# Refining a minibinder against the antiterminator LoaP

A tyrosine stands out on one face of LoaP, an antiterminator from Spirochaetales, as the only aromatic residue in a site built from strands, loops and the chain's C-terminal tail. An 83-residue minibinder meets this site with two helices. Every structure and binding effect described here is a computational prediction, not a measurement.

Target sequence, possibly a single domain of the protein: MNYYAVQVQTGNEEKIIDKAKKILQDRLDKQNFLFPKKSLKIRKSGLFKQELKPIFPGYFFIQVENIDTELYNTLKSIHGFYRFLKNNQEITPLTGKDLSILQHFLKFGQNISASQVYFDENDRICIVEGPLKGLEGLIIKVDKRKKRAKIKMDFANDSILIDLGFELIKGLE

Starting binder: ESERLERDMLELVRLASRMYEIVEEQDVSEEDKRDYRDMKRKVVALHRSYERYADLPPGERREVRRKVREYIREARRFIRKYE

This is the structural model for those sequences.
Amino acid sequence: MNYYAVQVQTGNEEKIIDKAKKILQDRLDKQNFLFPKKSLKIRKSGLFKQELKPIFPGYFFIQVENIDTELYNTLKSIHGFYRFLKNNQEITPLTGKDLSILQHFLKFGQNISASQVYFDENDRICIVEGPLKGLEGLIIKVDKRKKRAKIKMDFANDSILIDLGFELIKGLE
Amino acid sequence: ESERLERDMLELVRLASRMYEIVEEQDVSEEDKRDYRDMKRKVVALHRSYERYADLPPGERREVRRKVREYIREARRFIRKYE
Repeated sequence: MNYYAVQVQTGNEEKIIDKAKKILQDRLDKQNFLFPKKSLKIRKSGLFKQELKPIFPGYFFIQVENIDTELYNTLKSIHGFYRFLKNNQEITPLTGKDLSILQHFLKFGQNISASQVYFDENDRICIVEGPLKGLEGLIIKVDKRKKRAKIKMDFANDSILIDLGFELIKGLE
Repeated sequence: ESERLERDMLELVRLASRMYEIVEEQDVSEEDKRDYRDMKRKVVALHRSYERYADLPPGERREVRRKVREYIREARRFIRKYE
């Protein structure tokens, strides 16, 4: 089983997955569609509200043996589909760093919760548990008020910024 | 082995948080307040060593594993006094 990245119109990822599943209904067990999201606290109208946001906006992923003609033509037929990576003429599975990044987030499920953290005596963020664990060296900004850490990483030959939520561990701060 | 240590470290952190809740919610003695603050310092120090675990000499690795289990027992004894 391999992982393939699909680039699509940002904001339409789930609609495209849903349409693809309807077309492919008699072979749904052959592939697994993946759209990882993160939970963030968003202030709306003076209140904090938990919202799910894409980790990789404009991308979803397919876990499958290979991208055959039927799967390719199905996605090509859907409005908002752009391409498989690297491109539609050279469809290659994720490998190396790109695969490792995807697998890091997938181990927390497709809806990733906030990390559990505390701040040390030097005001440095310390990750006890969650998606920020193992990514400490990539953190470029910490927003204590919004309880988010921004990480910078390379994915698909591009530099991306990802906000990940955290919660303070009561009793260690 | 590595997964066991990780689970134990997480359990210790959860127990320290429970001790904090007890200190905040109940009338605890000044001695017990001091014991909680001591546990907090120990857990933070231990977690910092745990973060460097792979880089520690074998003797220090064993000490981290021993302390995690010891502090769990200590935290549970504290908590049992109130629950």

Each round makes one edit to the binder and compares the result with the baseline, the best design so far.

## Round 1: Lys40Arg

Lys40, in the binder's second helix, rests against the target's Gly171 and Leu172 and hydrogen-bonds to the backbone of Glu173. Once Lys40Arg is made, the predicted interaction is about as strong as before, so the baseline stands. Arginine keeps the packing without the hydrogen bond, suggesting that another long, positive side chain can serve.

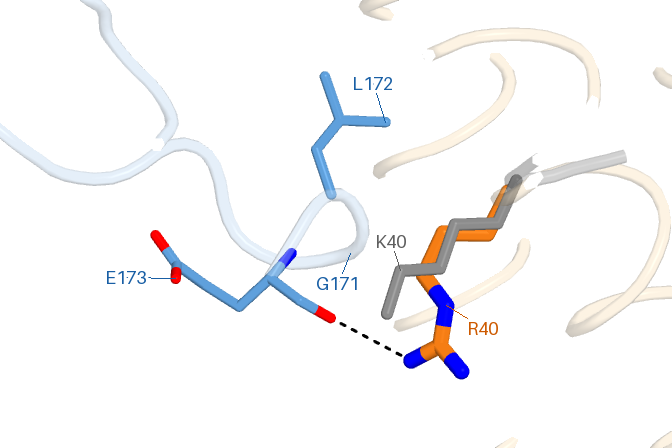
Lys40Arg beside the target's Gly171, Leu172 and Glu173, with the old side chain gray, the new one orange and target residues blue. The close-ups each come from a single predicted structure, whose polar contacts are dashed; some don't hold up in repeat predictions, and the text doesn't count them.

## Round 2: Leu10Trp

Leu10, in the first helix, lies against the target's Val128 and Glu129. In the Leu10Trp variant, modelled recognition of the target is essentially intact, and the baseline is unchanged. Tryptophan keeps both contacts and reaches the target's Gln116, so there seems to be room for bulk but little reward.

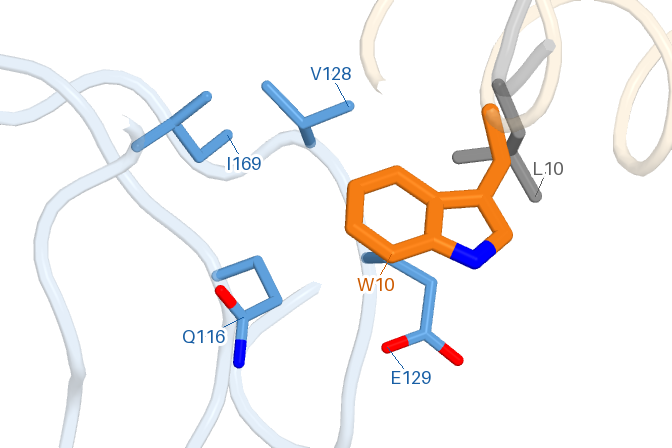
Leu10Trp with the target's Gln116, Val128, Glu129 and Ile169.

## Round 3: Val44Phe

Val44, in the second helix, sits against the target's tyrosine, Tyr118. The computed result for Val44Phe is much weaker binding, and valine stays. No reliable arrangement of the complex emerges, perhaps because a ring cannot fit the space valine fills.

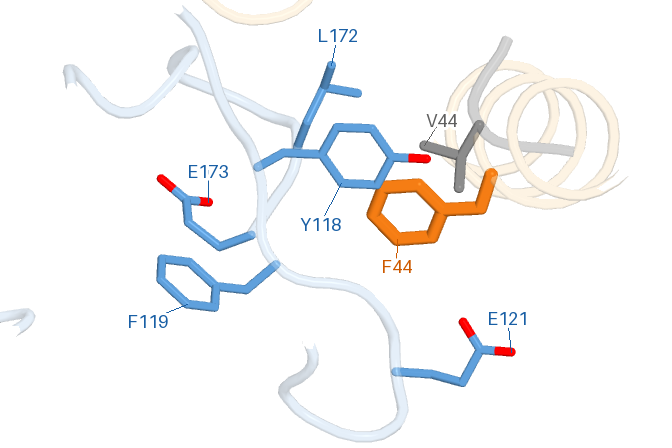
Val44Phe near the target's Tyr118, Glu121 and Leu172.

## Round 4: Tyr20Asp

Tyr20, in the first helix, covers the target's Lys170 and Gly171. Following Tyr20Asp, the target is expected to be bound far worse, so the edit is dropped. The binder's placement becomes uncertain. Although aspartate could attract the lysine, it probably cannot replace the ring's broad packing surface.

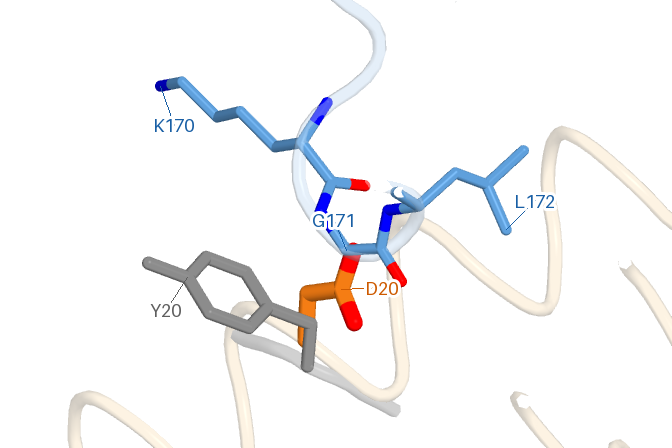
Tyr20Asp, laid onto the earlier pose, beside the target's Lys170, Gly171 and Leu172.

## Round 5: Leu10Ser

Leu10Ser replaces the leucine touching the target's Val128 and Glu129 with a small polar residue. Affinity is predicted to decrease, and leucine remains. Serine only grazes those residues, so lost nonpolar contact is the likely cost. A close approach of like charges, between binder Glu51 and target Glu136, also disappears.

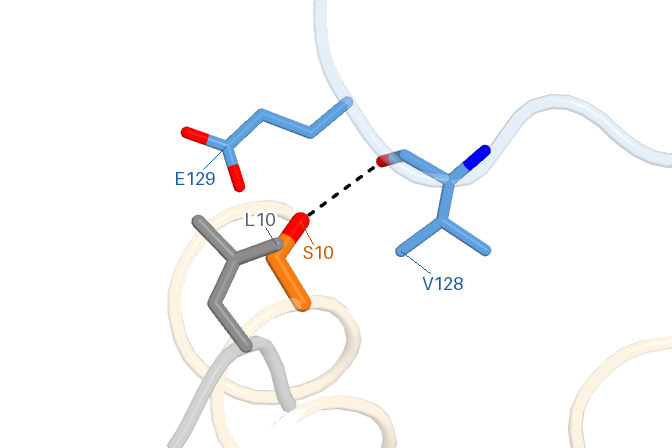
Leu10Ser with the target's Val128 and Glu129.

## Round 6: Asp8Leu

Asp8, in the first helix, has no lasting contact with the target. For Asp8Leu, predicted affinity stays about level, and the baseline holds. Leucine makes no steady contact either, which probably explains the indifference.

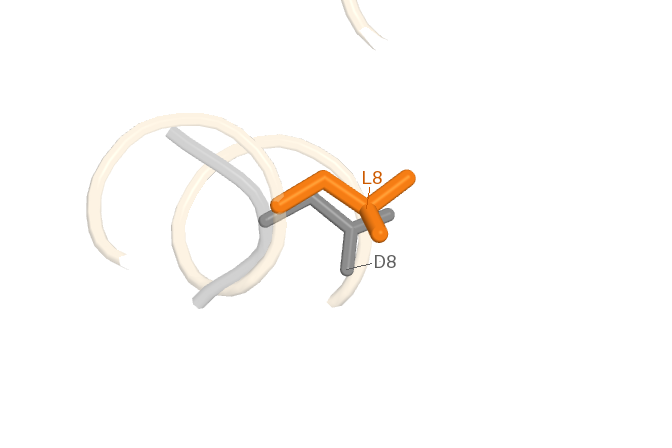
Asp8Leu, with no target residue close enough to draw.

## Round 7: Lys40Tyr

Lys40 lies along the target's Gly171, Leu172 and Glu173. Once Lys40Tyr is made, the modelled interaction is badly undermined, and the edit is discarded. The variant finds no convincing binding position. A rigid, neutral ring may suit this acidic chain end poorly compared with flexible, positive lysine or arginine.

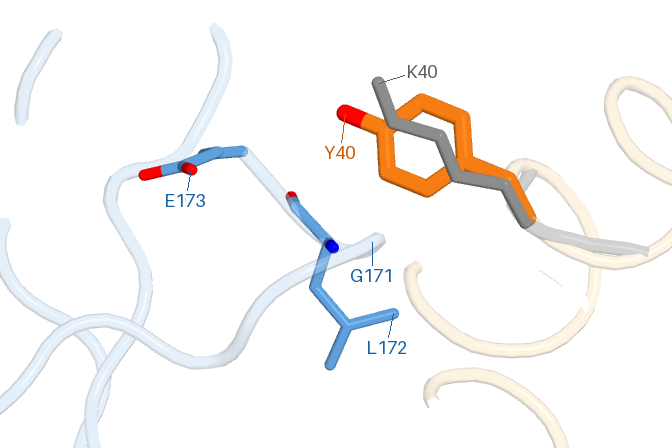
Lys40Tyr, laid onto the earlier pose, with the target's Gly171, Leu172 and Glu173.

## Round 8: Leu10Val

Leu10Val shortens the side chain facing the target's Val128 and Glu129 while keeping it nonpolar. Predicted recognition is better, and this variant becomes the baseline. Valine packs against Glu129 alone, and binder Glu51 is no longer close to target Glu136. Relieving that repulsion may help, but serine relieved it too, so the contacts do not fully explain the gain.

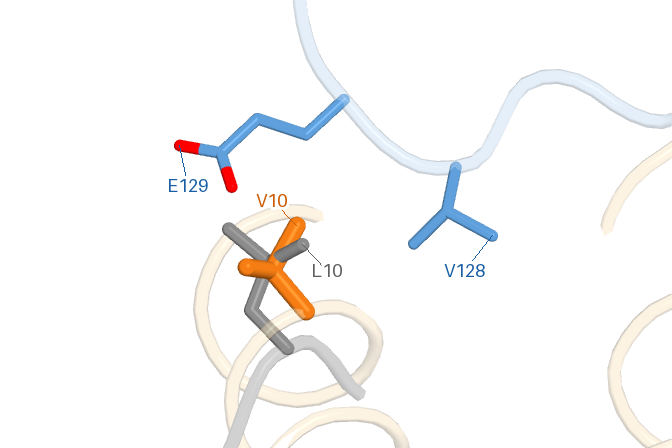
Leu10Val with the target's Val128 and Glu129.

## Round 9: Lys40Phe

In the new baseline, Lys40 still touches the target's Gly171 and Leu172 and bonds to the backbone of Glu173. Computed binding for Lys40Phe is far weaker, so lysine is retained. As with tyrosine, no trustworthy complex results, which again suggests that a neutral ring is a poor substitute.

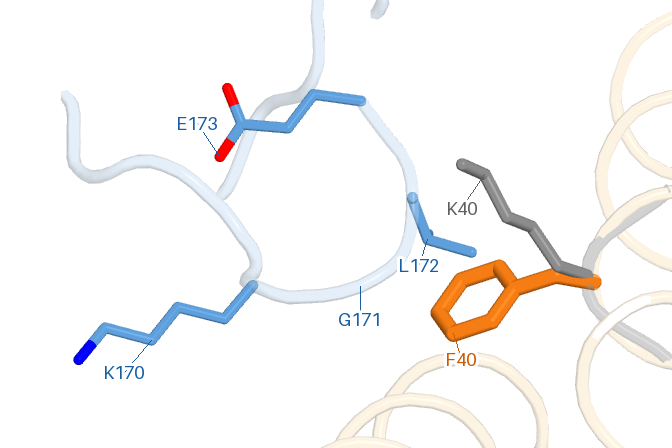
Lys40Phe, laid onto the earlier pose, beside the target's Lys170 through Glu173.

## Round 10: Ser17Leu

Ser17, in the first helix, hydrogen-bonds to the backbone of the target's Lys170. Following Ser17Leu, the target is predicted to be bound much worse, and serine stays. The model cannot place the binder with confidence. Leucine has no hydroxyl to make that bond, and its bulk may add to the trouble.

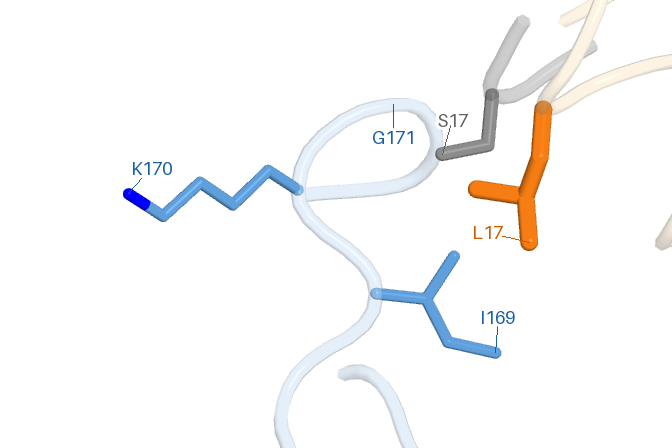
Ser17Leu with the target's Ile169, Lys170 and Gly171.

## Round 11: Val13Phe

Val13, in the first helix, meets a hydrophobic patch formed by the target's Val128, Ile169 and Leu172. With Val13Phe, affinity is expected to stay put, and the baseline keeps valine.

Phenylalanine holds these contacts and adds the target's Tyr118, while binder Glu21 gains a salt bridge to target Lys170. Binder Tyr36 loses its hydrogen bond to the target's Gly171 backbone. Binder Lys40 bonds there instead, giving up its packing on Gly171 and its bond to Glu173. Gains and losses plausibly cancel.

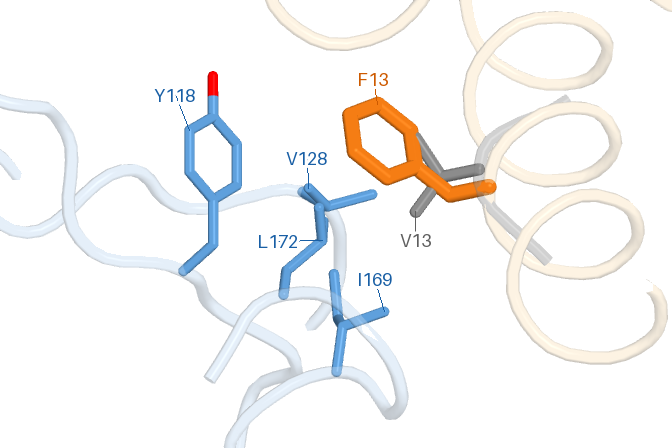
Val13Phe among the target's Tyr118, Val128, Ile169 and Leu172.

## Round 12: Lys40Pro

Lys40Pro puts proline in place of the lysine reaching the target's Gly171, Leu172 and Glu173. Predicted affinity falls steeply, and the edit is set aside. No dependable binding mode appears. Proline lacks lysine's reach and charge, and may also distort the helix.

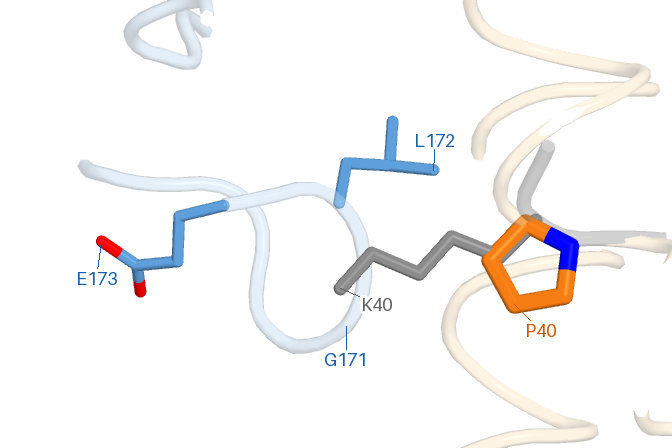
Lys40Pro, laid onto the earlier pose, with the target's Gly171, Leu172 and Glu173.

## Round 13: Ser17Ala

Ser17Ala removes just the hydroxyl that bonds to the target's Lys170 backbone. Once this edit is made, the computed interaction is greatly weakened, and the baseline stands. Alanine only brushes the target's Ile169 and Lys170. Since it adds no bulk, the missing hydrogen bond is the likeliest cause.

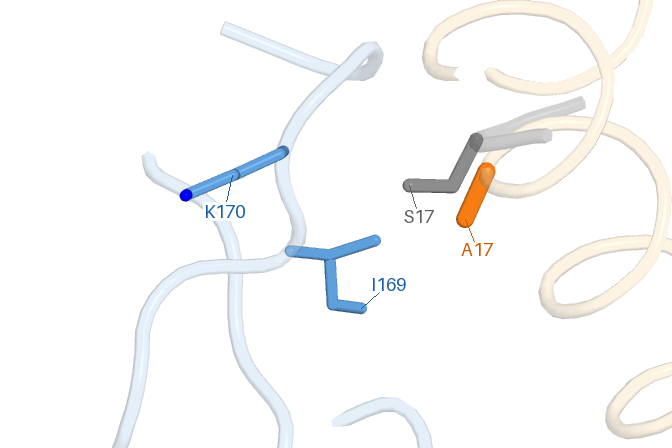
Ser17Ala with the target's Ile169 and Lys170.

## Round 14: Ser17Ile

Ser17Ile puts a branched, nonpolar residue at the same contact with the target's Lys170 backbone. Modelled recognition is far poorer, so serine is kept. The binder has no well-defined position. Like leucine and alanine, isoleucine cannot supply the side-chain hydrogen bond this spot seems to need.

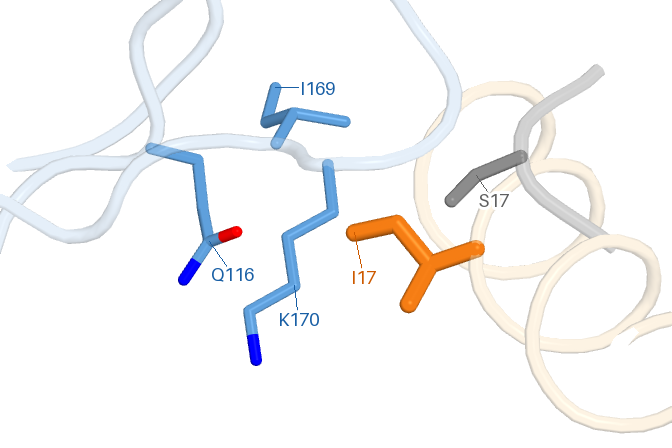
Ser17Ile near the target's Gln116, Ile169 and Lys170.

## Round 15: Glu83Gln

Glu83, the binder's last residue, sits in a loop with no steady target contact. Computed binding for Glu83Gln is practically unaltered, and the edit is not adopted. Glutamine also stays clear of the target. Elsewhere, binder Arg48 comes near the like-charged target Arg124, at no evident cost.

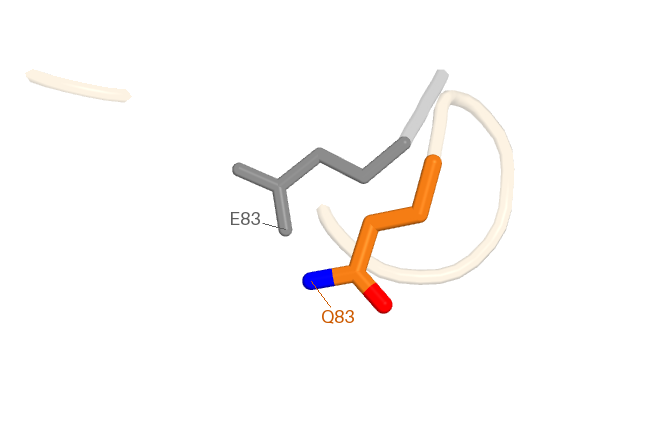
Glu83Gln, with no target residue close enough to draw.

## Round 16: Arg14Phe

In the baseline, Arg14 of the first helix forms a salt bridge with the target's Glu129. Following Arg14Phe, the target is expected to be bound better, and the variant becomes the baseline.

Phenylalanine gives up the salt bridge and settles against the target's Gln116 and Ile169. Binder Val10 now touches target Val128 too, while binder Arg48 approaches target Arg124. The ring probably extends the hydrophobic interface, which can outweigh a salt bridge competing with water.

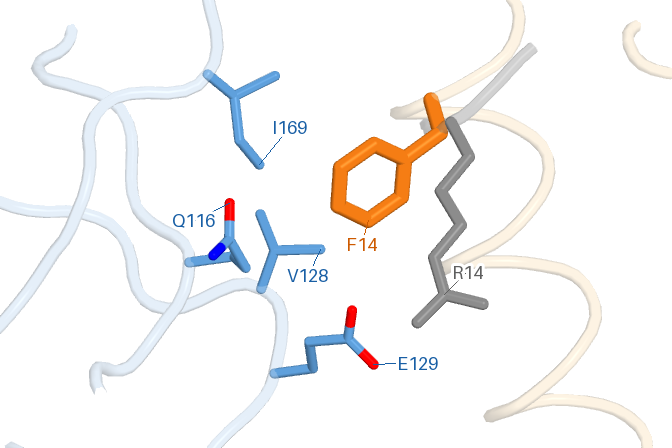
Arg14Phe with the target's Gln116, Val128, Glu129 and Ile169.

## Round 17: Val44His

Val44 still rests on the target's Tyr118. With Val44His, affinity is predicted to decrease sharply, and valine is retained. The binder adopts a different pose, with histidine against the target's Gln9 and His79 and hydrogen-bonded to His79 and Tyr82. As with phenylalanine, a ring may not fit the original site.

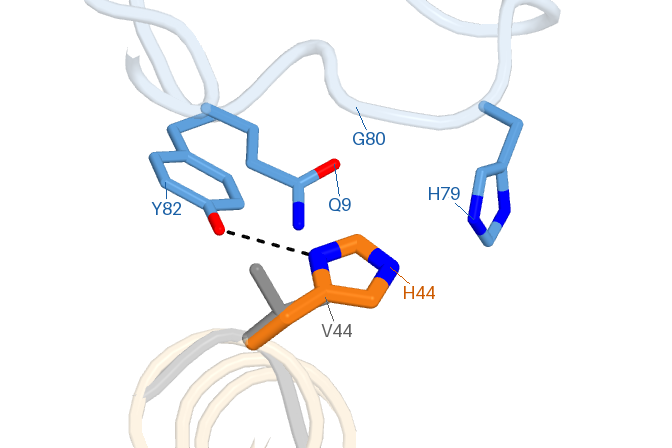
Val44His, with the old binder laid onto the new pose, near the target's Gln9, His79, Gly80 and Tyr82.

## The final design

The best design carries Leu10Val and Arg14Phe. It has a confidently modelled interface and is predicted to bind far better than the starting binder.

Final binder: ESERLERDMVELVFLASRMYEIVEEQDVSEEDKRDYRDMKRKVVALHRSYERYADLPPGERREVRRKVREYIREARRFIRKYE

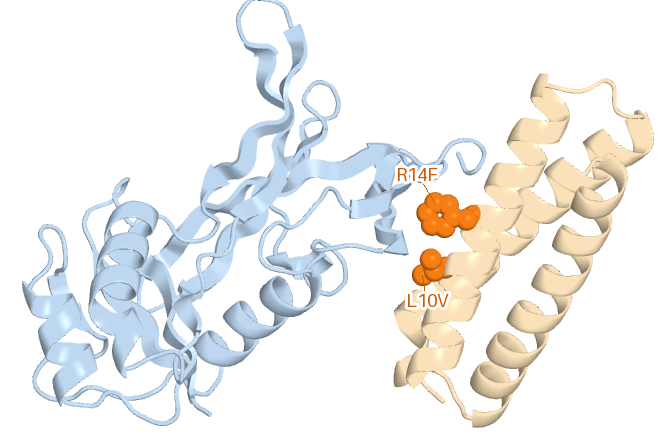
The final complex, with the target pale blue, the binder pale orange and the side chains that differ from the start as orange spheres.

## What this target wants from a binder

The predictions favor nonpolar side chains around the target's Val128, Ile169 and Leu172: valine at binder position 10, valine or phenylalanine at 13, and phenylalanine at 14. Along the target's tail, they favor serine at 17 for its backbone hydrogen bond, tyrosine at 20 for packing, and long, positive lysine or arginine at 40. Against the target's Tyr118, they favor compact valine at 44.

The binder's Tyr36 and His47 add hydrogen bonds to the target's Gly171 and Tyr118, and its Arg48 and Glu51 form salt bridges with the target's Glu121 and Arg124, though no edit tests their importance.

The predictions argue against serine at binder position 10, nonpolar residues at 17, aspartate at 20, proline at 40, and aromatic rings at 40 or 44.